Interviewer: What surface of the target does this binder cover?

Designer: The target is argininosuccinate lyase from Betaproteobacteria, possibly just one domain of it. The 93-residue minibinder covers several beta strands and their neighbouring loops, a surface that mixes hydrophobic and charged side chains. All structures and binding effects here are computed predictions, not measurements.

Interviewer: The target sequence is: MFQKILLLGGLVLSGAAFAADADFTLVNRTGYALNEVYISPTKMDNWGKDRLGSNQLANGASRKFKFGDTKHCVQDIKVVFADDGSDVEWEGLDLCELDKITLKYNRKTREVSAETE

The starting binder is: KPRRTLTAKRRMSFEEGGFRITIIITPDPEEPFSFYDADGEPIKASELPDWFLAALEEIYRKYEGLDSDEADEEFYREIRRQLERLIRRLAAQ

In silico complex, binder last:
Amino acid sequence: MFQKILLLGGLVLSGAAFAADADFTLVNRTGYALNEVYISPTKMDNWGKDRLGSNQLANGASRKFKFGDTKHCVQDIKVVFADDGSDVEWEGLDLCELDKITLKYNRKTREVSAETE
Amino acid sequence: KPRRTLTAKRRMSFEEGGFRITIIITPDPEEPFSFYDADGEPIKASELPDWFLAALEEIYRKYEGLDSDEADEEFYREIRRQLERLIRRLAAQ
């Protein structure tokens, strides 16, 4: 009887644990509150609703966004800052390949960074 | 998990009366502001009123070299104020 077959099968099965859903946590470390967050499939020509509703995402806070099983892994993200209404946008993010996006702000370059993991 | 870092520049837009202008603020001292119309096409600075360009230049100089969250917030707010003035004047014509 082949003991080698059992060993091969046992280790490979762990790879099926990577989820294909688009759920992720947005972490705001920019120094500023976010008034609005938009997340929409890249193929769509409409941002849809503000995902924060009537709330803001304070500096240092985080929010989980859930999409479940979606056929739209690749989405665009736009965030709007509460103080001045300026925004930043990233296009074509594969939300099925990440769990967390951390936003930071660099005063020297005046650029917002999105760190995905 | 591998980490990726993507950067984006802050955009400031205001729309009223069918007019929309977007400003992108850059760290480049030779071109600190870029302007775009509602279709995303570049607007040359020479196409904008002199008072507006002068106001933006004054704001840039005022906050140049200041390194605090408060100065940074006020920098963007003052630029926003001038953009709103411009758009409202265009909408009132």

Can you tell me whether editing the binder's Lys9 to Arg and Leu66 to Gln improves affinity?

Designer: Yes, predicted affinity improves. The binder's Lys9, in a loop, forms a salt bridge with target Glu111. Arginine keeps it, rests against that glutamate and adds a hydrogen bond to the backbone of target Thr109, plausibly because its broad tip offers more donors. Binder loop position 66 has no lasting contact either way. Arginine looks the likelier contributor, but the edits aren't separated, and both enter the working design.

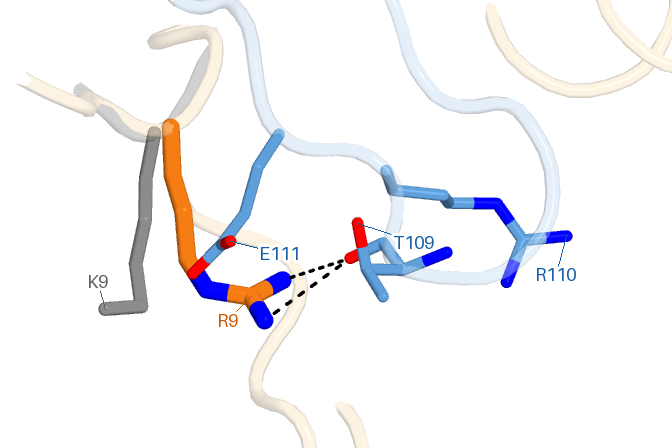
Lys9 to Arg, with the old side chain gray, the new one orange, and target Thr109, Arg110 and Glu111 blue. Throughout, dashed lines are the polar contacts of just the one model drawn; only those that persist from model to model count as bonds in the text.

Interviewer: Is the working design improved by Ala8 to Gly with Asp69 to Lys?

Designer: It appears not; predicted binding is far worse, with no reliable pose. The binder's Ala8, in its first strand, nestles against target Val88 and Trp90 and pairs its backbone with Val112. Glycine removes the methyl group and makes the chain more flexible. In the binder's second helix, lysine reverses the charge that attracts target Arg107. Either edit could be responsible, and neither is kept.

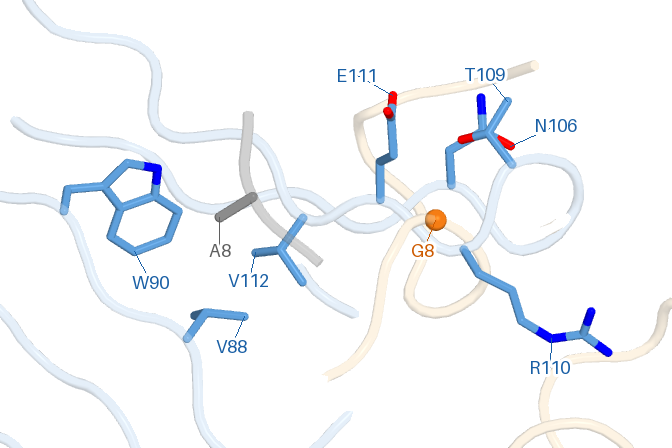
Ala8 to Gly, overlaid on the earlier pose, with target Val88, Trp90 and Val112.

Interviewer: What's the binding outcome of Arg10 to Leu?

Designer: A predicted reduction. From a binder loop, Arg10 lies against target Phe81, Val88 and Val112, forms salt bridges with Asp83 and Asp84, and hydrogen-bonds to Ser86. Leucine retains the hydrophobic contacts and adds target Tyr105, but gives up the polar ones. The site seems to want a greasy stem with a charged tip, and arginine stays.

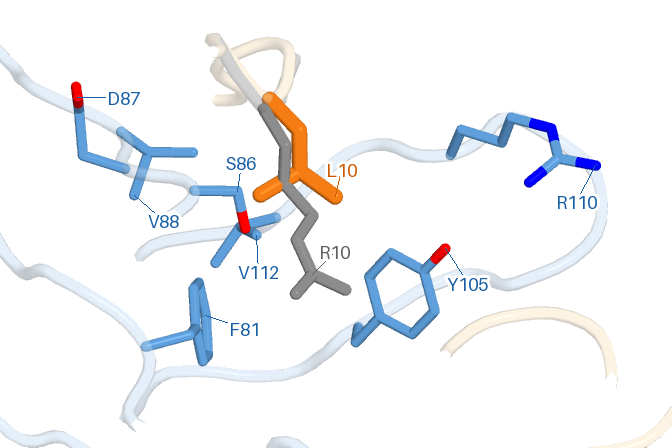
Arg10 to Leu among target Phe81, Ser86, Val88, Tyr105 and Val112.

Interviewer: Does Asp69 to Glu improve affinity?

Designer: Yes, modelled affinity improves. The binder's helix residue trades its salt bridge with target Arg107 for contact with Tyr32, perhaps because the extra methylene lets it reach the ring. The binder's Asp67 also gives up its bridge to target Arg107, instead leaning on it and forming a backbone hydrogen bond, while binder Arg10 gains contact with target Tyr105. The benefit may come from this wider resettling. Glu69 joins the working design.

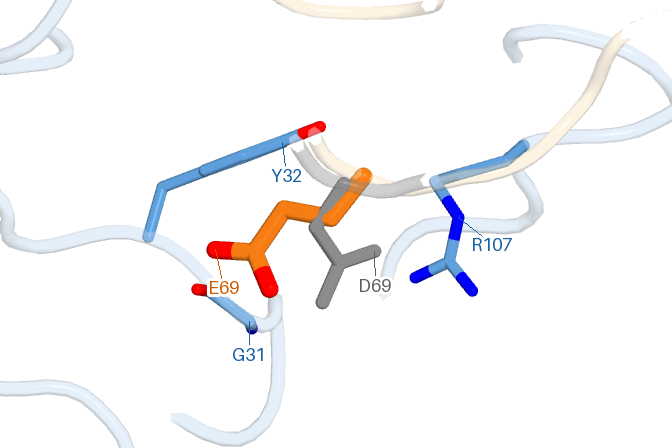
Asp69 to Glu near target Gly31, Tyr32 and Arg107.

Interviewer: Is the binder improved by Arg10 to Ile?

Designer: It appears not; computed binding worsens greatly, and the edit is dropped. No dependable pose emerges, so the new contacts are unknown. Like leucine, isoleucine cannot replace arginine's bonds to target Asp83, Asp84 and Ser86. It also branches next to the backbone, which may fit this loop poorly and explain the larger loss.

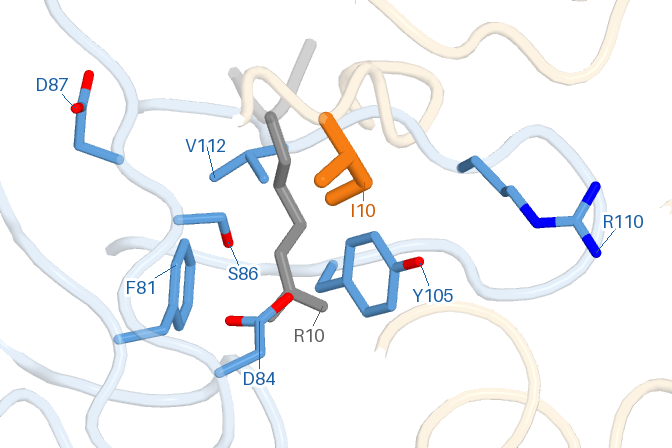
Arg10 to Ile, placed on the earlier pose, with target Phe81, Asp84, Ser86 and Tyr105.

Interviewer: What's the outcome of Leu6 to Gln?

Designer: A large predicted reduction, leaving the binder's placement uncertain. Its Leu6 sits against target Trp90 and Leu93, while its backbone pairs with Ala114. Glutamine would put a polar amide on that hydrophobic patch, probably loosening an anchor of the first strand. Leucine stays.

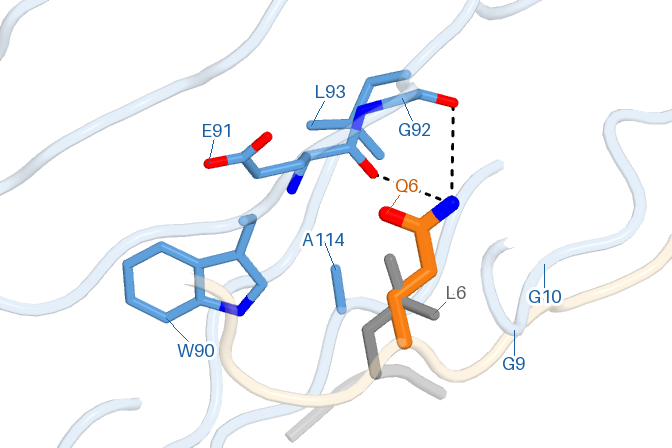
Leu6 to Gln beside target Trp90, Leu93 and Ala114.

Interviewer: Can you say whether Thr5 to Gly improves affinity?

Designer: No, predicted affinity drops sharply, without a trustworthy pose. The binder's Thr5 only grazes target Ser113, Ala114 and Glu115, so its contacts don't explain the loss. Threonine favors an extended backbone, and flexible glycine may destabilize the strand that pairs with the target. The working design keeps threonine.

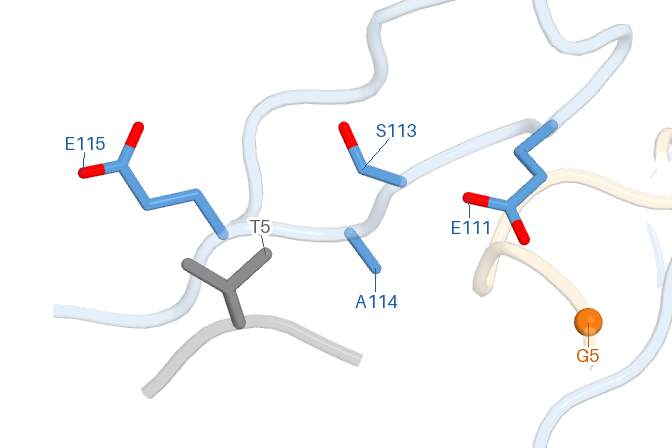
Thr5 to Gly, overlaid on the earlier pose, with target Ser113, Ala114 and Glu115.

Interviewer: Is the binder improved by Thr7 to Asn?

Designer: It appears not; binding is expected to be far worse, and the complex is poorly defined. The binder's Thr7 rests on target Ser113. Asparagine is also polar, but lacks threonine's methyl group and is less inclined to form a strand, so both packing and backbone shape could suffer. The edit is left out.

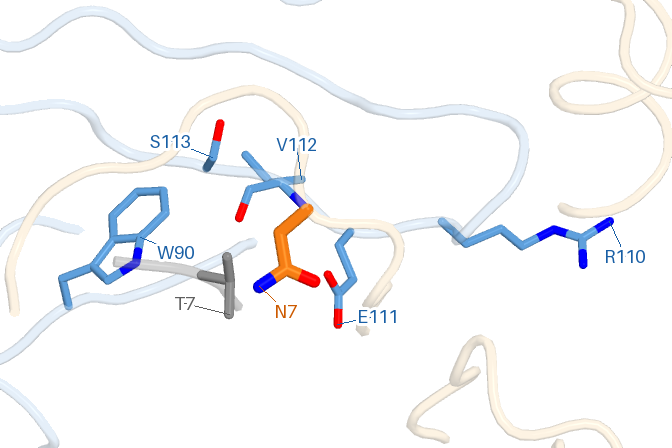
Thr7 to Asn, set on the earlier pose, with target Glu111, Val112 and Ser113.

Interviewer: What's the binding outcome of a step combining Thr7 to Ile and Asp72 to Glu?

Designer: A predicted reduction. Isoleucine keeps the strand's contact with target Ser113 and adds Glu111. In the binder's second helix, Asp72 hydrogen-bonds to target Tyr32 and Tyr105, touches Arg107 and forms a salt bridge with Arg110. Glutamate preserves most of this and lies against Arg110, but loses the bond to Tyr32. Its length may upset a closely fitted network, though this step can't assign blame. Neither edit carries forward.

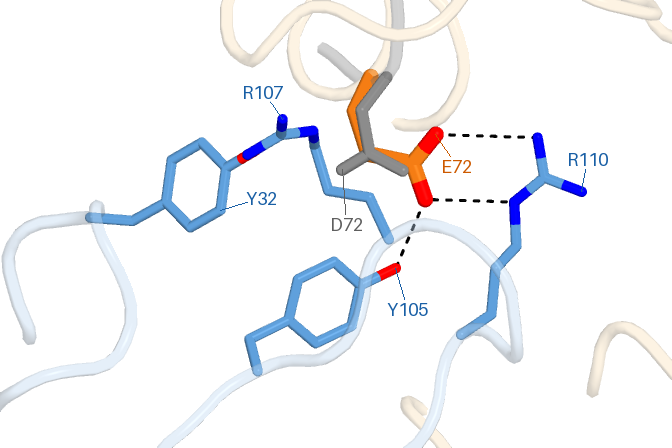
Asp72 to Glu among target Tyr32, Tyr105, Arg107 and Arg110.

Interviewer: Does pairing Leu6 to Gln with Arg10 to Ile improve affinity?

Designer: No, computed affinity falls steeply, as with each edit alone, and no clear pose results. The binder loses both the leucine facing target Trp90 and Leu93 and the charge facing target Asp83 and Asp84. Nothing suggests that one edit compensates for the other, so the working design stands.

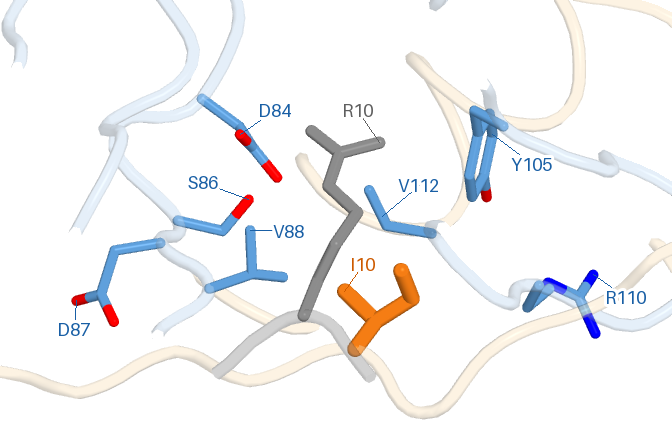
Arg10 to Ile, superimposed on the earlier pose, with target Asp84, Ser86, Val88 and Val112.

Interviewer: Is the binder improved by Phe75 to Asn?

Designer: It appears not; predicted binding worsens. Phe75, in the binder's second helix, lies against target Arg110, whereas asparagine makes no persistent contact. An aromatic ring gives arginine a broad surface that a small amide probably can't match. The binder's Arg9 and Arg10 also lose their hydrogen bonds to target Thr109 and Ser86, respectively. Phenylalanine stays.

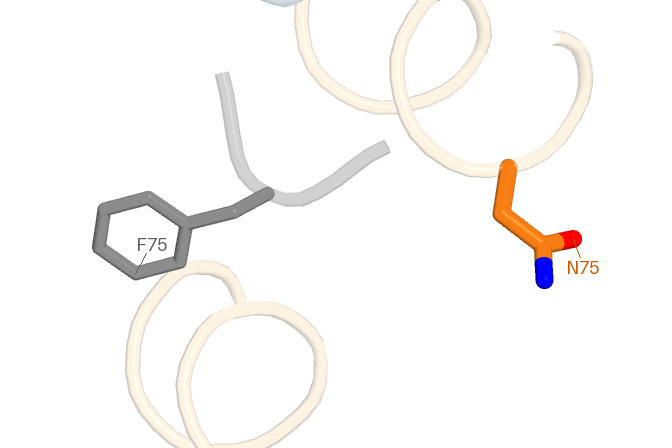
Phe75 to Asn, with the old binder laid onto the new pose and no target residue close enough to draw.

Interviewer: What's the outcome of Asp72 to Tyr?

Designer: A large reduction in modelled binding. Tyrosine retains only the contact with target Arg107, losing the hydrogen bonds to Tyr32 and Tyr105 and the salt bridge with Arg110. A bulky, neutral ring seems ill suited to a site that accommodates a short acid. The binder keeps Asp72.

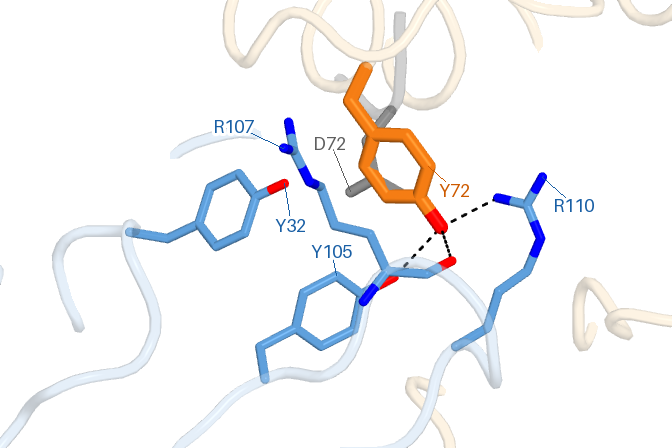
Asp72 to Tyr beside target Tyr32, Tyr105, Arg107 and Arg110.

Interviewer: Can you tell me whether Ala8 to Ile improves affinity?

Designer: No, predicted affinity drops a long way, and the binder can't be placed with confidence. Alanine's methyl group fits against target Val88 and Trp90 just where the backbones pair. Isoleucine is more hydrophobic, but its bulk may push the binder's strand away from target Val112. Alanine remains.

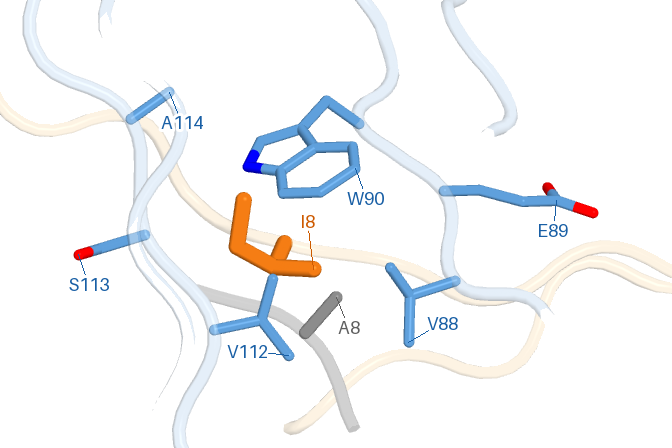
Ala8 to Ile near target Val88, Trp90 and Val112.

Interviewer: Is the working design improved by Arg11 to Pro?

Designer: It appears not; computed binding is much worse. Arg11, in the binder's second strand, pairs its backbone with target Asp87 and forms salt bridges with Asp87 and Glu89. Proline merely rests on target Ser86. It has neither a positive charge nor a backbone amide hydrogen, and it fits strands poorly, all of which may contribute. The edit is discarded.

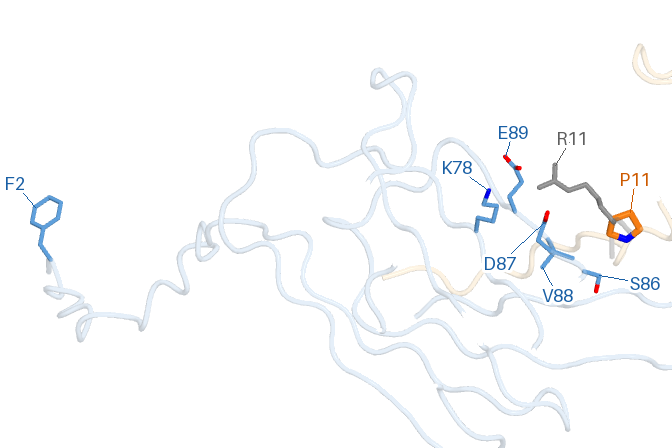
Arg11 to Pro with target Ser86, Asp87 and Glu89.

Interviewer: What's the binding outcome of Arg9 to Asp?

Designer: A large predicted reduction, with no settled arrangement of the complex. The binder's Arg9 bonds to target Glu111 and the backbone of Thr109. Aspartate is shorter, lacks arginine's donors and would bring a negative charge toward that glutamate, so repulsion is a likely cause. Arginine is retained.

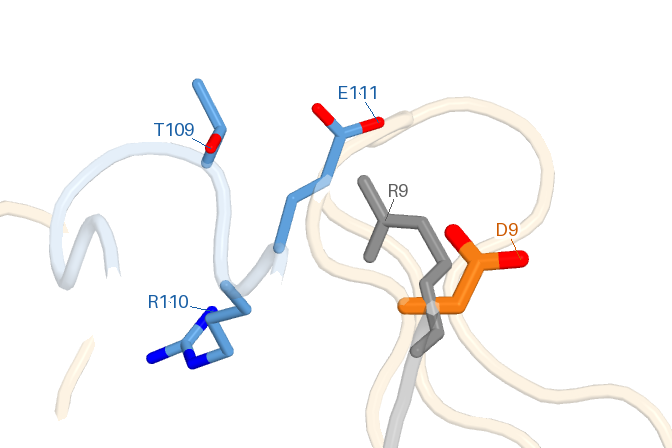
Arg9 to Asp, overlaid on the earlier pose, with target Thr109, Arg110 and Glu111.

Interviewer: Does Arg77 to Met improve affinity?

Designer: No, predicted affinity is about steady. In the working design, Arg77 of the second helix only brushes target Asp83, and methionine lies against target Asp84 instead. This looks like an exchange of minor contacts, and the edit isn't adopted.

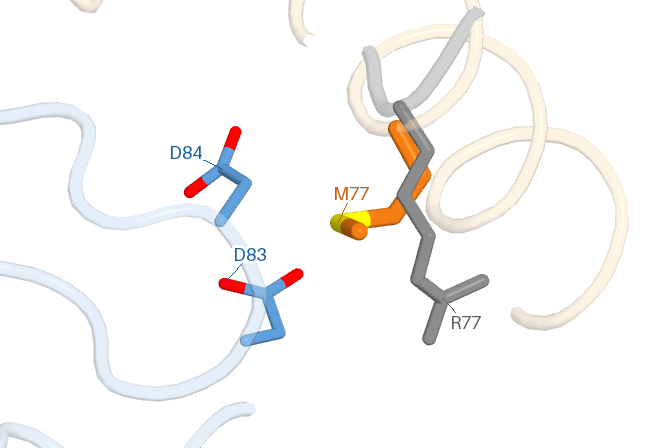
Arg77 to Met near target Asp83 and Asp84.

Interviewer: Which design comes out best overall?

Designer: The one carrying Lys9 to Arg, Leu66 to Gln and Asp69 to Glu. It is predicted to bind far better than the start, with a confidently modelled interface.

Its sequence is: KPRRTLTARRRMSFEEGGFRITIIITPDPEEPFSFYDADGEPIKASELPDWFLAALEEIYRKYEGQDSEEADEEFYREIRRQLERLIRRLAAQ

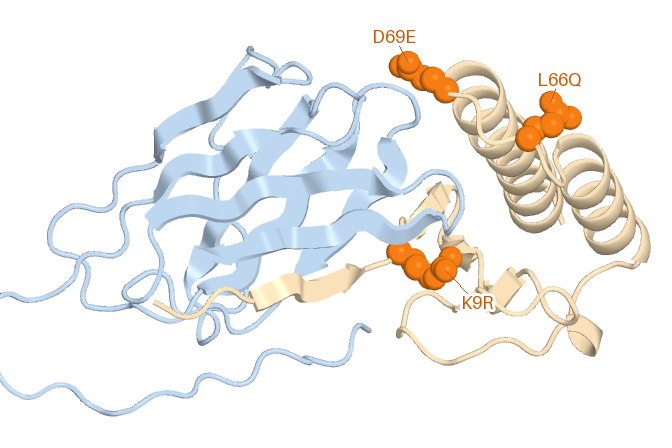
The final complex, with the target pale blue, the binder pale orange and the side chains that differ from the start as orange spheres.

Interviewer: What does this target want from a binder?

Designer: The predictions favor a strand that pairs with the target's backbone, with hydrophobic Leu6 and small Ala8 of the binder facing target Trp90, and strand-friendly threonines at binder positions 5 and 7. They then favor arginines at 9, 10 and 11 to meet the target's acids, with the one at 10 also covering a hydrophobic patch.

On the binder's second helix, they favor glutamate at 69 beside target Tyr32, a short acid at 72 among the target's tyrosines and arginines, and an aromatic ring at 75 against target Arg110. Binder position 77 seems more tolerant.

They argue against glycine or proline in the pairing strands, a polar side chain at 6, asparagine at 7 or 75, bulk at 8 or 72, an acid at 9, and a purely hydrophobic side chain at 10.